The site on the DUF3343 domain-containing protein from Oceanirhabdus poses a mixed chemical problem. Aromatic and aliphatic side chains from a helix and a neighbouring strand lie among lysines and an arginine, so a binder must cover a greasy patch while accommodating positive charge. The binder here is a nanobody. All structures and binding effects are computed, not measured.

Target: MINEVEYIVILASNNYASLLYKKLLGRKCKITFISAPRSIARSCKKAIKFYKRDLNIVKQEIKNNKLKSKGIYKIEIKNKKINYVLVG

Starting nanobody: EVQLVESGGGLVQAGGSLRLFCAASGFTLSGAIVAWLRQAPGKRREWVALIFSDGSIDYADSVKDRFTISRDNAKNTVSLQMNSLKPEDTAIYFCARDFGGGRILWGQGTQVTVSS

Co-folded model of the target and the binder:
Amino acid sequence: MINEVEYIVILASNNYASLLYKKLLGRKCKITFISAPRSIARSCKKAIKFYKRDLNIVKQEIKNNKLKSKGIYKIEIKNKKINYVLVG
Amino acid sequence: EVQLVESGGGLVQAGGSLRLFCAASGFTLSGAIVAWLRQAPGKRREWVALIFSDGSIDYADSVKDRFTISRDNAKNTVSLQMNSLKPEDTAIYFCARDFGGGRILWGQGTQVTVSS
Repeated sequence: MINEVEYIVILASNNYASLLYKKLLGRKCKITFISAPRSIARSCKKAIKFYKRDLNIVKQEIKNNKLKSKGIYKIEIKNKKINYVLVG
Repeated sequence: EVQLVESGGGLVQAGGSLRLFCAASGFTLSGAIVAWLRQAPGKRREWVALIFSDGSIDYADSVKDRFTISRDNAKNTVSLQMNSLKPEDTAIYFCARDFGGGRILWGQGTQVTVSS
């Protein structure tokens, strides 16, 4: 059962995002390769959406592959609006 | 019923070639992110080749210039041509298709064994 709490990670480049995606596929994480929300990144940025259960794996792969993160955001729904909360 | 089925694995001598196929039923591979990964004995599953939805292709450094990923939309398949095979290519090869929303469908895998 997947925890419904969702996160987005934004990397310094789209190449970093693509590499992280490929590494997380190897870890069998439940991930989605998306365009980053405009509220937290400039247009044309790619990001990876994932669930809380994979948060530590995502951090581990960023560290192990020396990827430069621009931020990890928790997705919250407050008053039927989506908020992105920087958590790392 | 949706599934991915890998085929084309087998035993081959070093320097030889194999062609793996990934066939989809219940959905299309057209425009999808589709990947080949492999898992060698005692090792973590690792990506090998990937076609993105825009058609761009990436290969792992260890297989670059030896492996070719191709998509055949008419046959609803993705294939992996593997040339100049080495013993370290021995692994179970898996096909994966990204449906979005955290849903990634995996095939059962096909064994490739490269003897020296």

Numbering is sequential along each chain, rather than by an antibody scheme. Each variant is built on the template, the best design so far.

## Variant 1: F52W

With F52W introduced, predicted affinity rises sharply. In CDR2, phenylalanine touches the target's K22 and F33; tryptophan keeps both and reaches S18 and Y21, probably because its larger ring covers more of the helix. Binder L50 also gains target K22, while binder I33 loses target F33. This becomes the template.

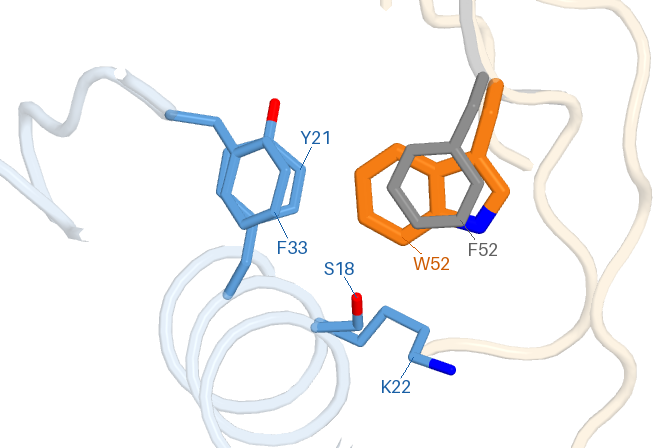
F52W, with the old side chain gray, the new one orange, and target S18, Y21, K22 and F33 blue. Only one of the repeated predictions is pictured each time, with dashes for its possible hydrogen bonds; the text follows the consensus of the predictions, so the two can differ.

## Variant 2: L50P

L50P is worth a look, because it severely impairs predicted binding. This CDR2 leucine rests against target Y21 and K22, and with proline no reliable complex emerges. Proline has less reach and no backbone NH, so it may disturb both the packing and the binder's own strand.

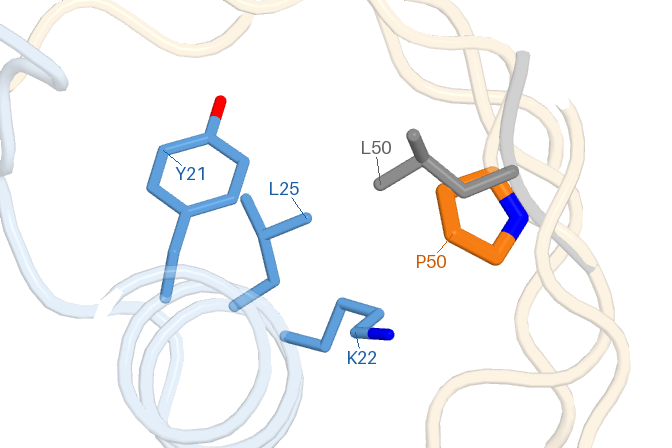
L50P, overlaid on the template's pose, with target Y21, K22 and L25.

## Variant 3: S30R

If S30R is made, the binder is expected to bind about equally well. Neither residue at this CDR1 position makes lasting contact with the target, which may explain why the added charge matters little. The template keeps serine.

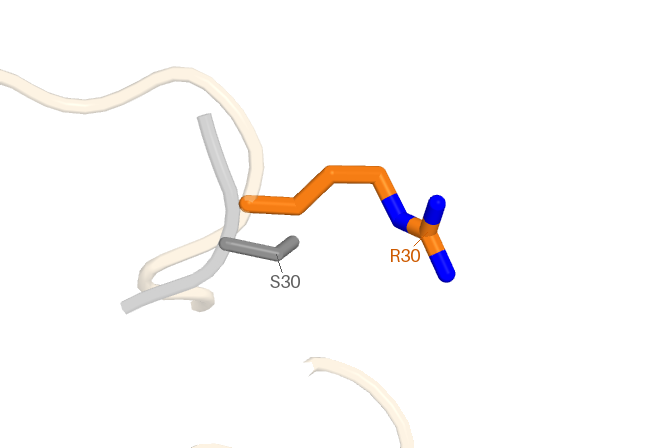
S30R, with no target residue near enough to draw.

## Variant 4: A35T

Should A35T be adopted, the target is predicted to be held more weakly. In CDR1, alanine only grazes target L25. Threonine sits against it, but binder W52 loses target K22. The branched side chain may shift the fit, so that a contact gained in one place costs another elsewhere.

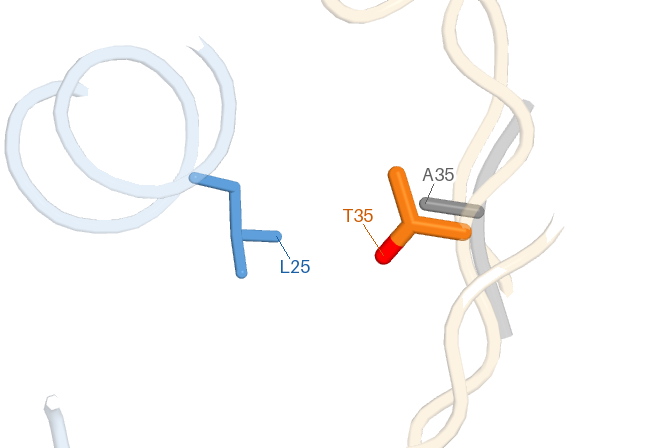
A35T beside target L25.

## Variant 5: G31N+F99M

Grafting G31N+F99M onto the template improves its modelled grip. Neither position, in CDR1 and CDR3 respectively, steadily touches the target before or after. Elsewhere, binder I33 regains target F33, and binder D98 settles against target Y21 and T32. An indirect effect on loop shape is plausible, though neither change can be credited alone. Both are carried forward.

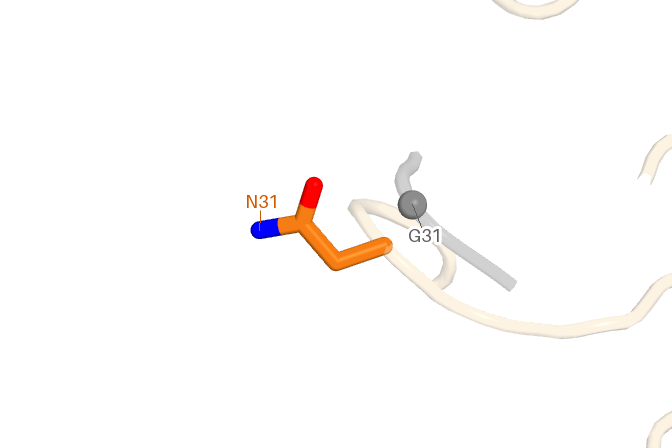
G31N, with no target residue within drawing range.

## Variant 6: D98E

With D98E in place, computed affinity falls steeply. D98 in CDR3 lies against target Y21 and T32, and hydrogen-bonds to Y21 and the backbone of F33. Glutamate yields no dependable binding arrangement. The charge is unchanged, so the extra methylene probably carries the carboxylate past its partners.

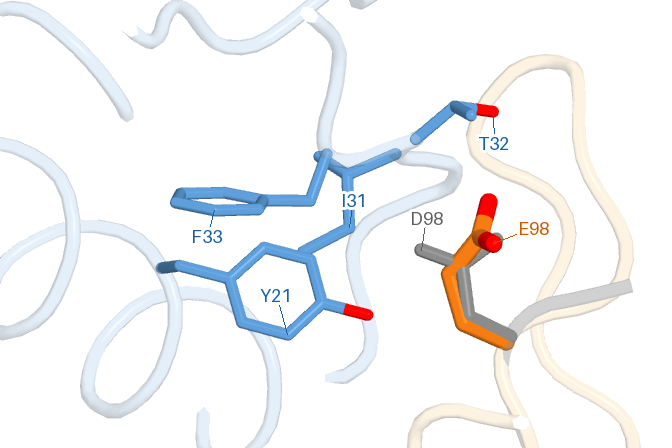
D98E, superposed on the template's pose, with target Y21, I31, T32 and F33.

## Variant 7: S30K+D98E

S30K+D98E merits a look, because it greatly weakens predicted binding. Binder S30 has no stable target contact to lose, whereas D98 has its hydrogen bonds, and the variant cannot be placed with confidence. D98E alone does similar damage, so it is the likely cause; lysine offers no rescue.

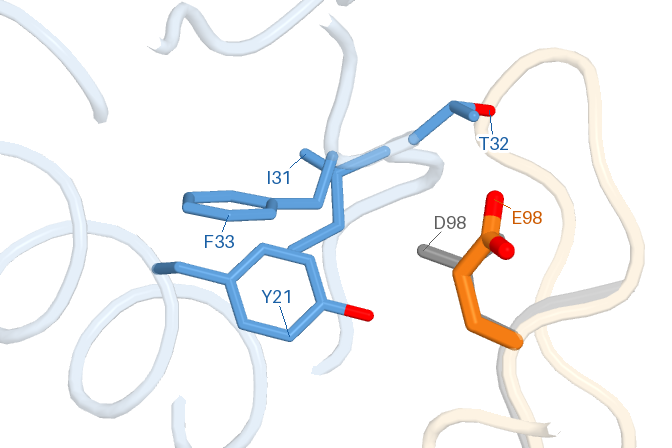
D98E from the double variant, laid onto the template's pose near target Y21, T32 and F33.

## Variant 8: L50F+G101D

If L50F+G101D is made, the binder is predicted to bind worse. F50 keeps leucine's contacts with target Y21 and K22 and adds L25. In CDR3, the G101 backbone hydrogen-bonds to target T32 and Y51, which D101 merely brushes. Binder I33, G102 and W106 also lose their respective contacts with target Y21, I31 and K28. Lost hydrogen bonds may outweigh the added packing, but either change could be responsible.

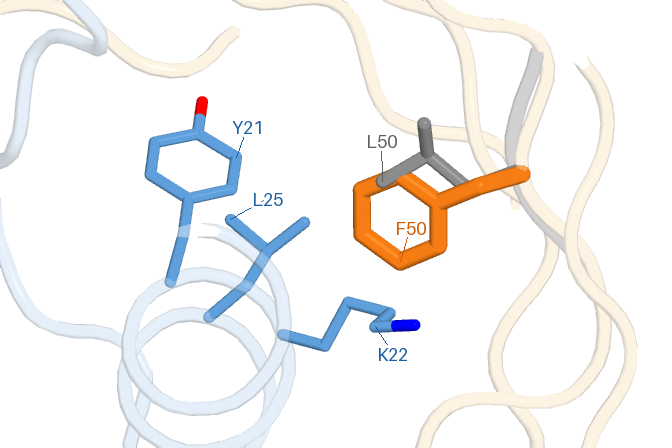
L50F with target Y21, K22 and L25.

## Variant 9: I33Y+I104L

Should I33Y+I104L be adopted, the modelled hold is far weaker. I33 in CDR1 meets target Y21 and F33, while I104 in CDR3 meets target L25 and I31. The variant gives no convincing complex. Tyrosine may be too bulky, or leucine's different branching may fit poorly; the pair leaves this unresolved.

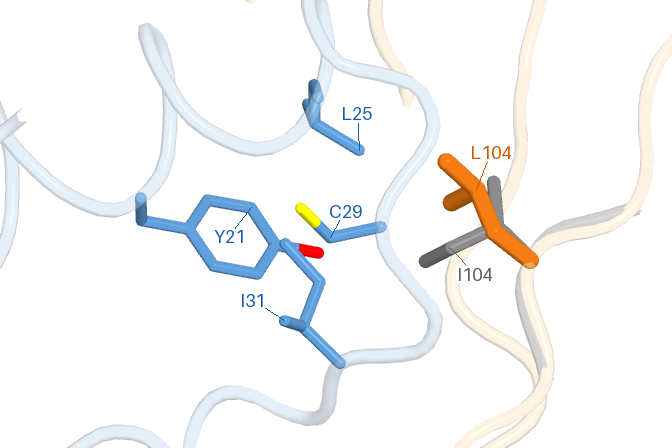
I104L, overlaid on the template's pose, with target Y21, L25, C29 and I31.

## Variant 10: D58E

Grafting D58E onto the template leaves its predicted grip about the same. Either acid at this CDR2 position forms a salt bridge with target K22. A flexible lysine can presumably adjust to the extra length more easily than the partners of binder D98 can. The template retains aspartate.

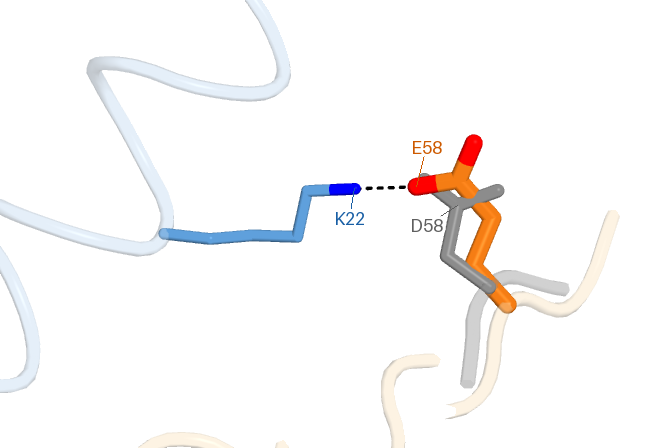
D58E beside target K22.

## Variant 11: G101P

With G101P introduced, predicted affinity drops sharply. Glycine's backbone bonds to target T32 and Y51, whereas the proline variant has no trustworthy placement. Proline restricts backbone angles and removes the amide hydrogen, either of which could upset this part of CDR3.

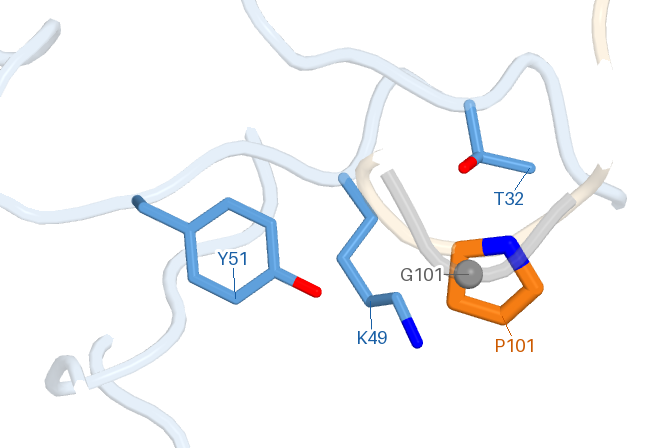
G101P, laid onto the template's pose, with target T32, K49 and Y51.

## Variant 12: R103Y+I104Y

R103Y+I104Y deserves attention, because it badly impairs computed binding. In CDR3, R103 only skims target I31 and T32, while I104 nestles against target L25 and I31. With both tyrosines, the binding geometry is uncertain. Crowding at 104 is plausible, although that change is not tested alone.

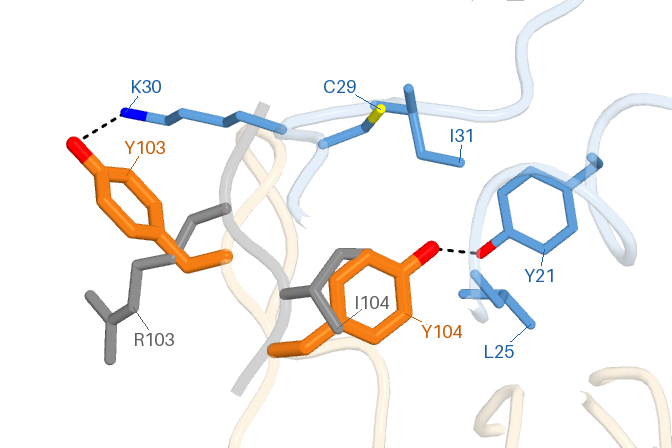
R103Y+I104Y with target Y21, L25, C29, K30 and I31.

## Variant 13: I33Y+G101R

If I33Y+G101R is made, binding is expected to be much worse. The pair alters both a contact with the target's Y21 and F33 rings and the glycine bonded to target T32 and Y51, and no reliable complex results. Either larger side chain could obstruct a close approach.

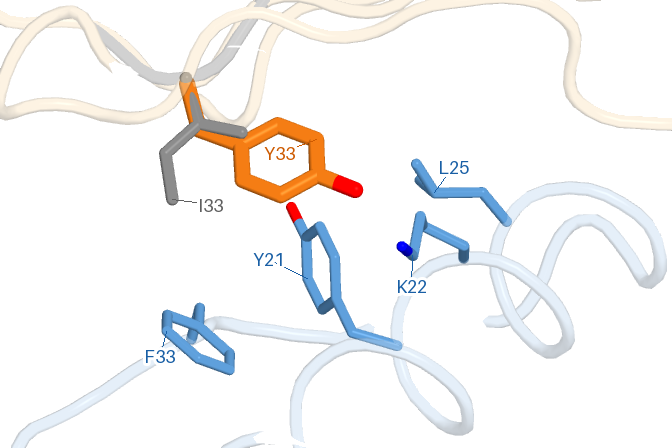
I33Y, superposed on the template's pose, with target Y21, K22, L25 and F33.

## Variant 14: I104E

Should I104E be adopted, the target is predicted to be held far more weakly. Isoleucine's contacts with target L25 and I31 give way to an ill-defined complex. An acid might seem suited to a lysine-rich target, but these immediate partners are nonpolar, and burying a carboxylate against them is probably costly.

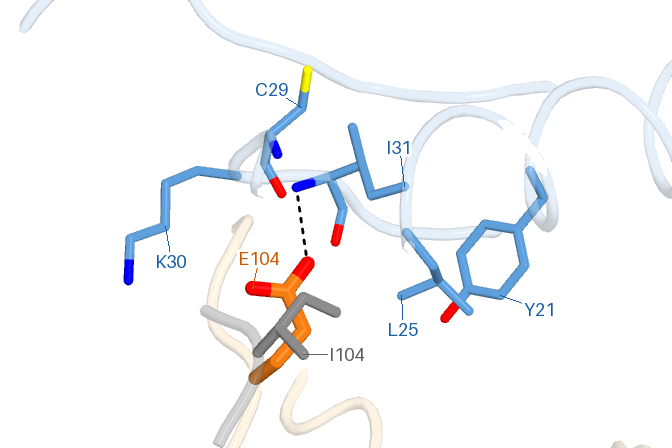
I104E with target Y21, L25, C29, K30 and I31.

## Variant 15: R103Q+I104R

Grafting R103Q+I104R onto the template greatly loosens its modelled grip. Q103 lacks even arginine's glancing contacts. R104 still touches target L25 and hydrogen-bonds to the C29 backbone, but gives up I31. Binder L50 and D98 lose packing against target K22 and Y21, respectively. Binder R45 no longer lies near the like charge of target K28, yet this relief and the new bond apparently cannot repay the lost packing.

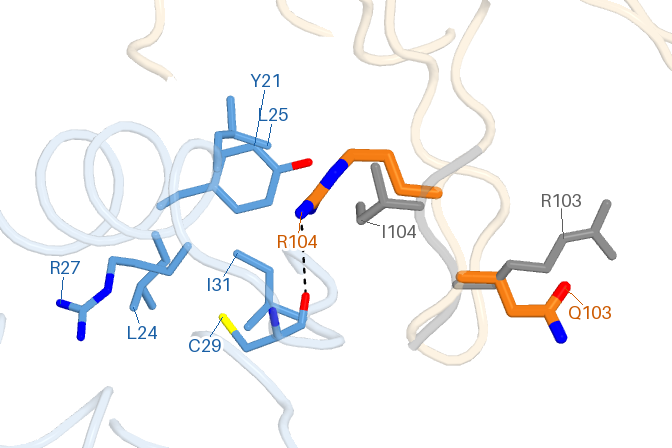
R103Q+I104R with target Y21, L24, L25, R27, C29 and I31.

## Variant 16: G102D

With G102D in place, computed affinity falls a long way. This CDR3 glycine uses its backbone to hydrogen-bond with target T32 and the backbone of I31; aspartate makes no lasting contact. Binder G101 loses its bond to target Y51, and binder L50 loses target K22, although binder R44 gains a salt bridge with target E61. A side chain here probably pushes the loop off the strand.

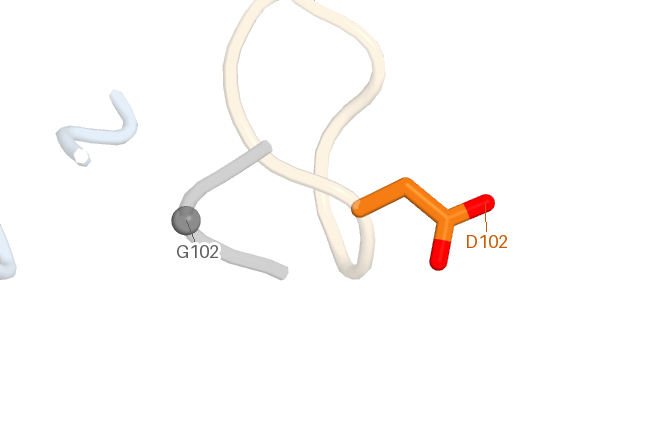
G102D, with the template laid onto the new pose and no target residue close enough to draw.

## Variant 17: W52Q+G100Q

W52Q+G100Q is worth examining, because it strongly reduces predicted binding. In the current template, W52 covers target S18, Y21 and F33, while G100 in CDR3 just reaches target T32. The variant cannot be positioned reliably. Losing the aromatic surface is a likely cause, though replacing a flexible glycine may also contribute.

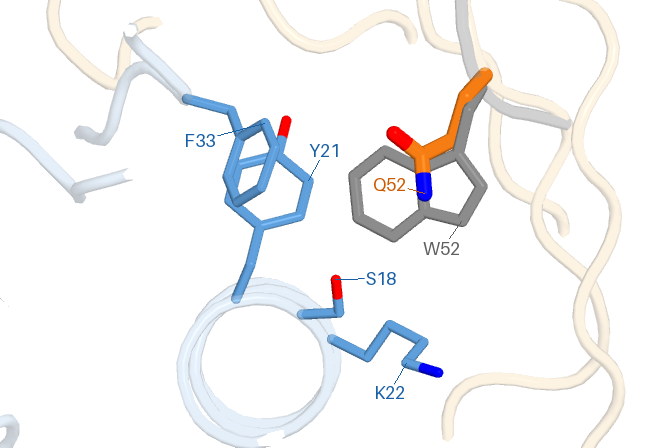
W52Q, overlaid on the template's pose, with target S18, Y21, K22 and F33.

## What the target wants

The best design is F52W+G31N+F99M. It is predicted to bind far better than the starting nanobody, with moderate confidence in its interface.

Final nanobody: EVQLVESGGGLVQAGGSLRLFCAASGFTLSNAIVAWLRQAPGKRREWVALIWSDGSIDYADSVKDRFTISRDNAKNTVSLQMNSLKPEDTAIYFCARDMGGGRILWGQGTQVTVSS

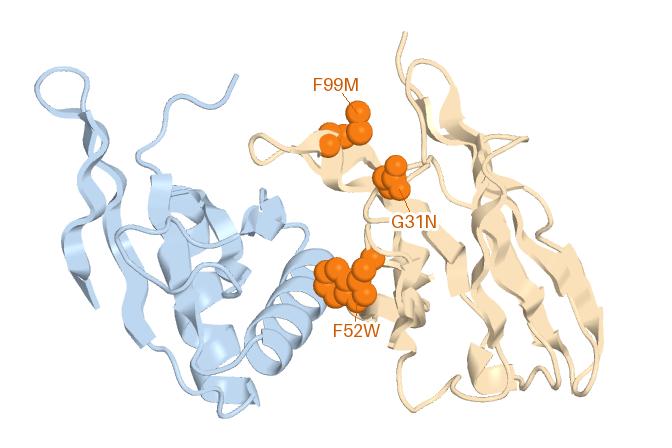
The final complex, with the target pale blue, the binder pale orange and the changed side chains as orange spheres.

The predictions favor a fitted hydrophobic surface over target Y21, L25, I31 and F33. On the binder, that means tryptophan at 52, aliphatic residues at 33, 37, 50 and 104, and a small alanine at 35. Framework W47 and W106 lie against target K22 and K28, and either acid at binder position 58 pairs with target K22.

Along the target strand, they favor a short aspartate at binder position 98 and glycines at 101 and 102, whose backbones supply hydrogen bonds. Binder N31 and M99 help as a pair without steady contact, and position 30 tolerates arginine. The predictions argue against proline at 50 or 101, a longer acid at 98, charge at 104 and aspartate at 102. Extra bulk at 33, 101 or 104 also looks unfavorable, though that evidence comes from paired changes.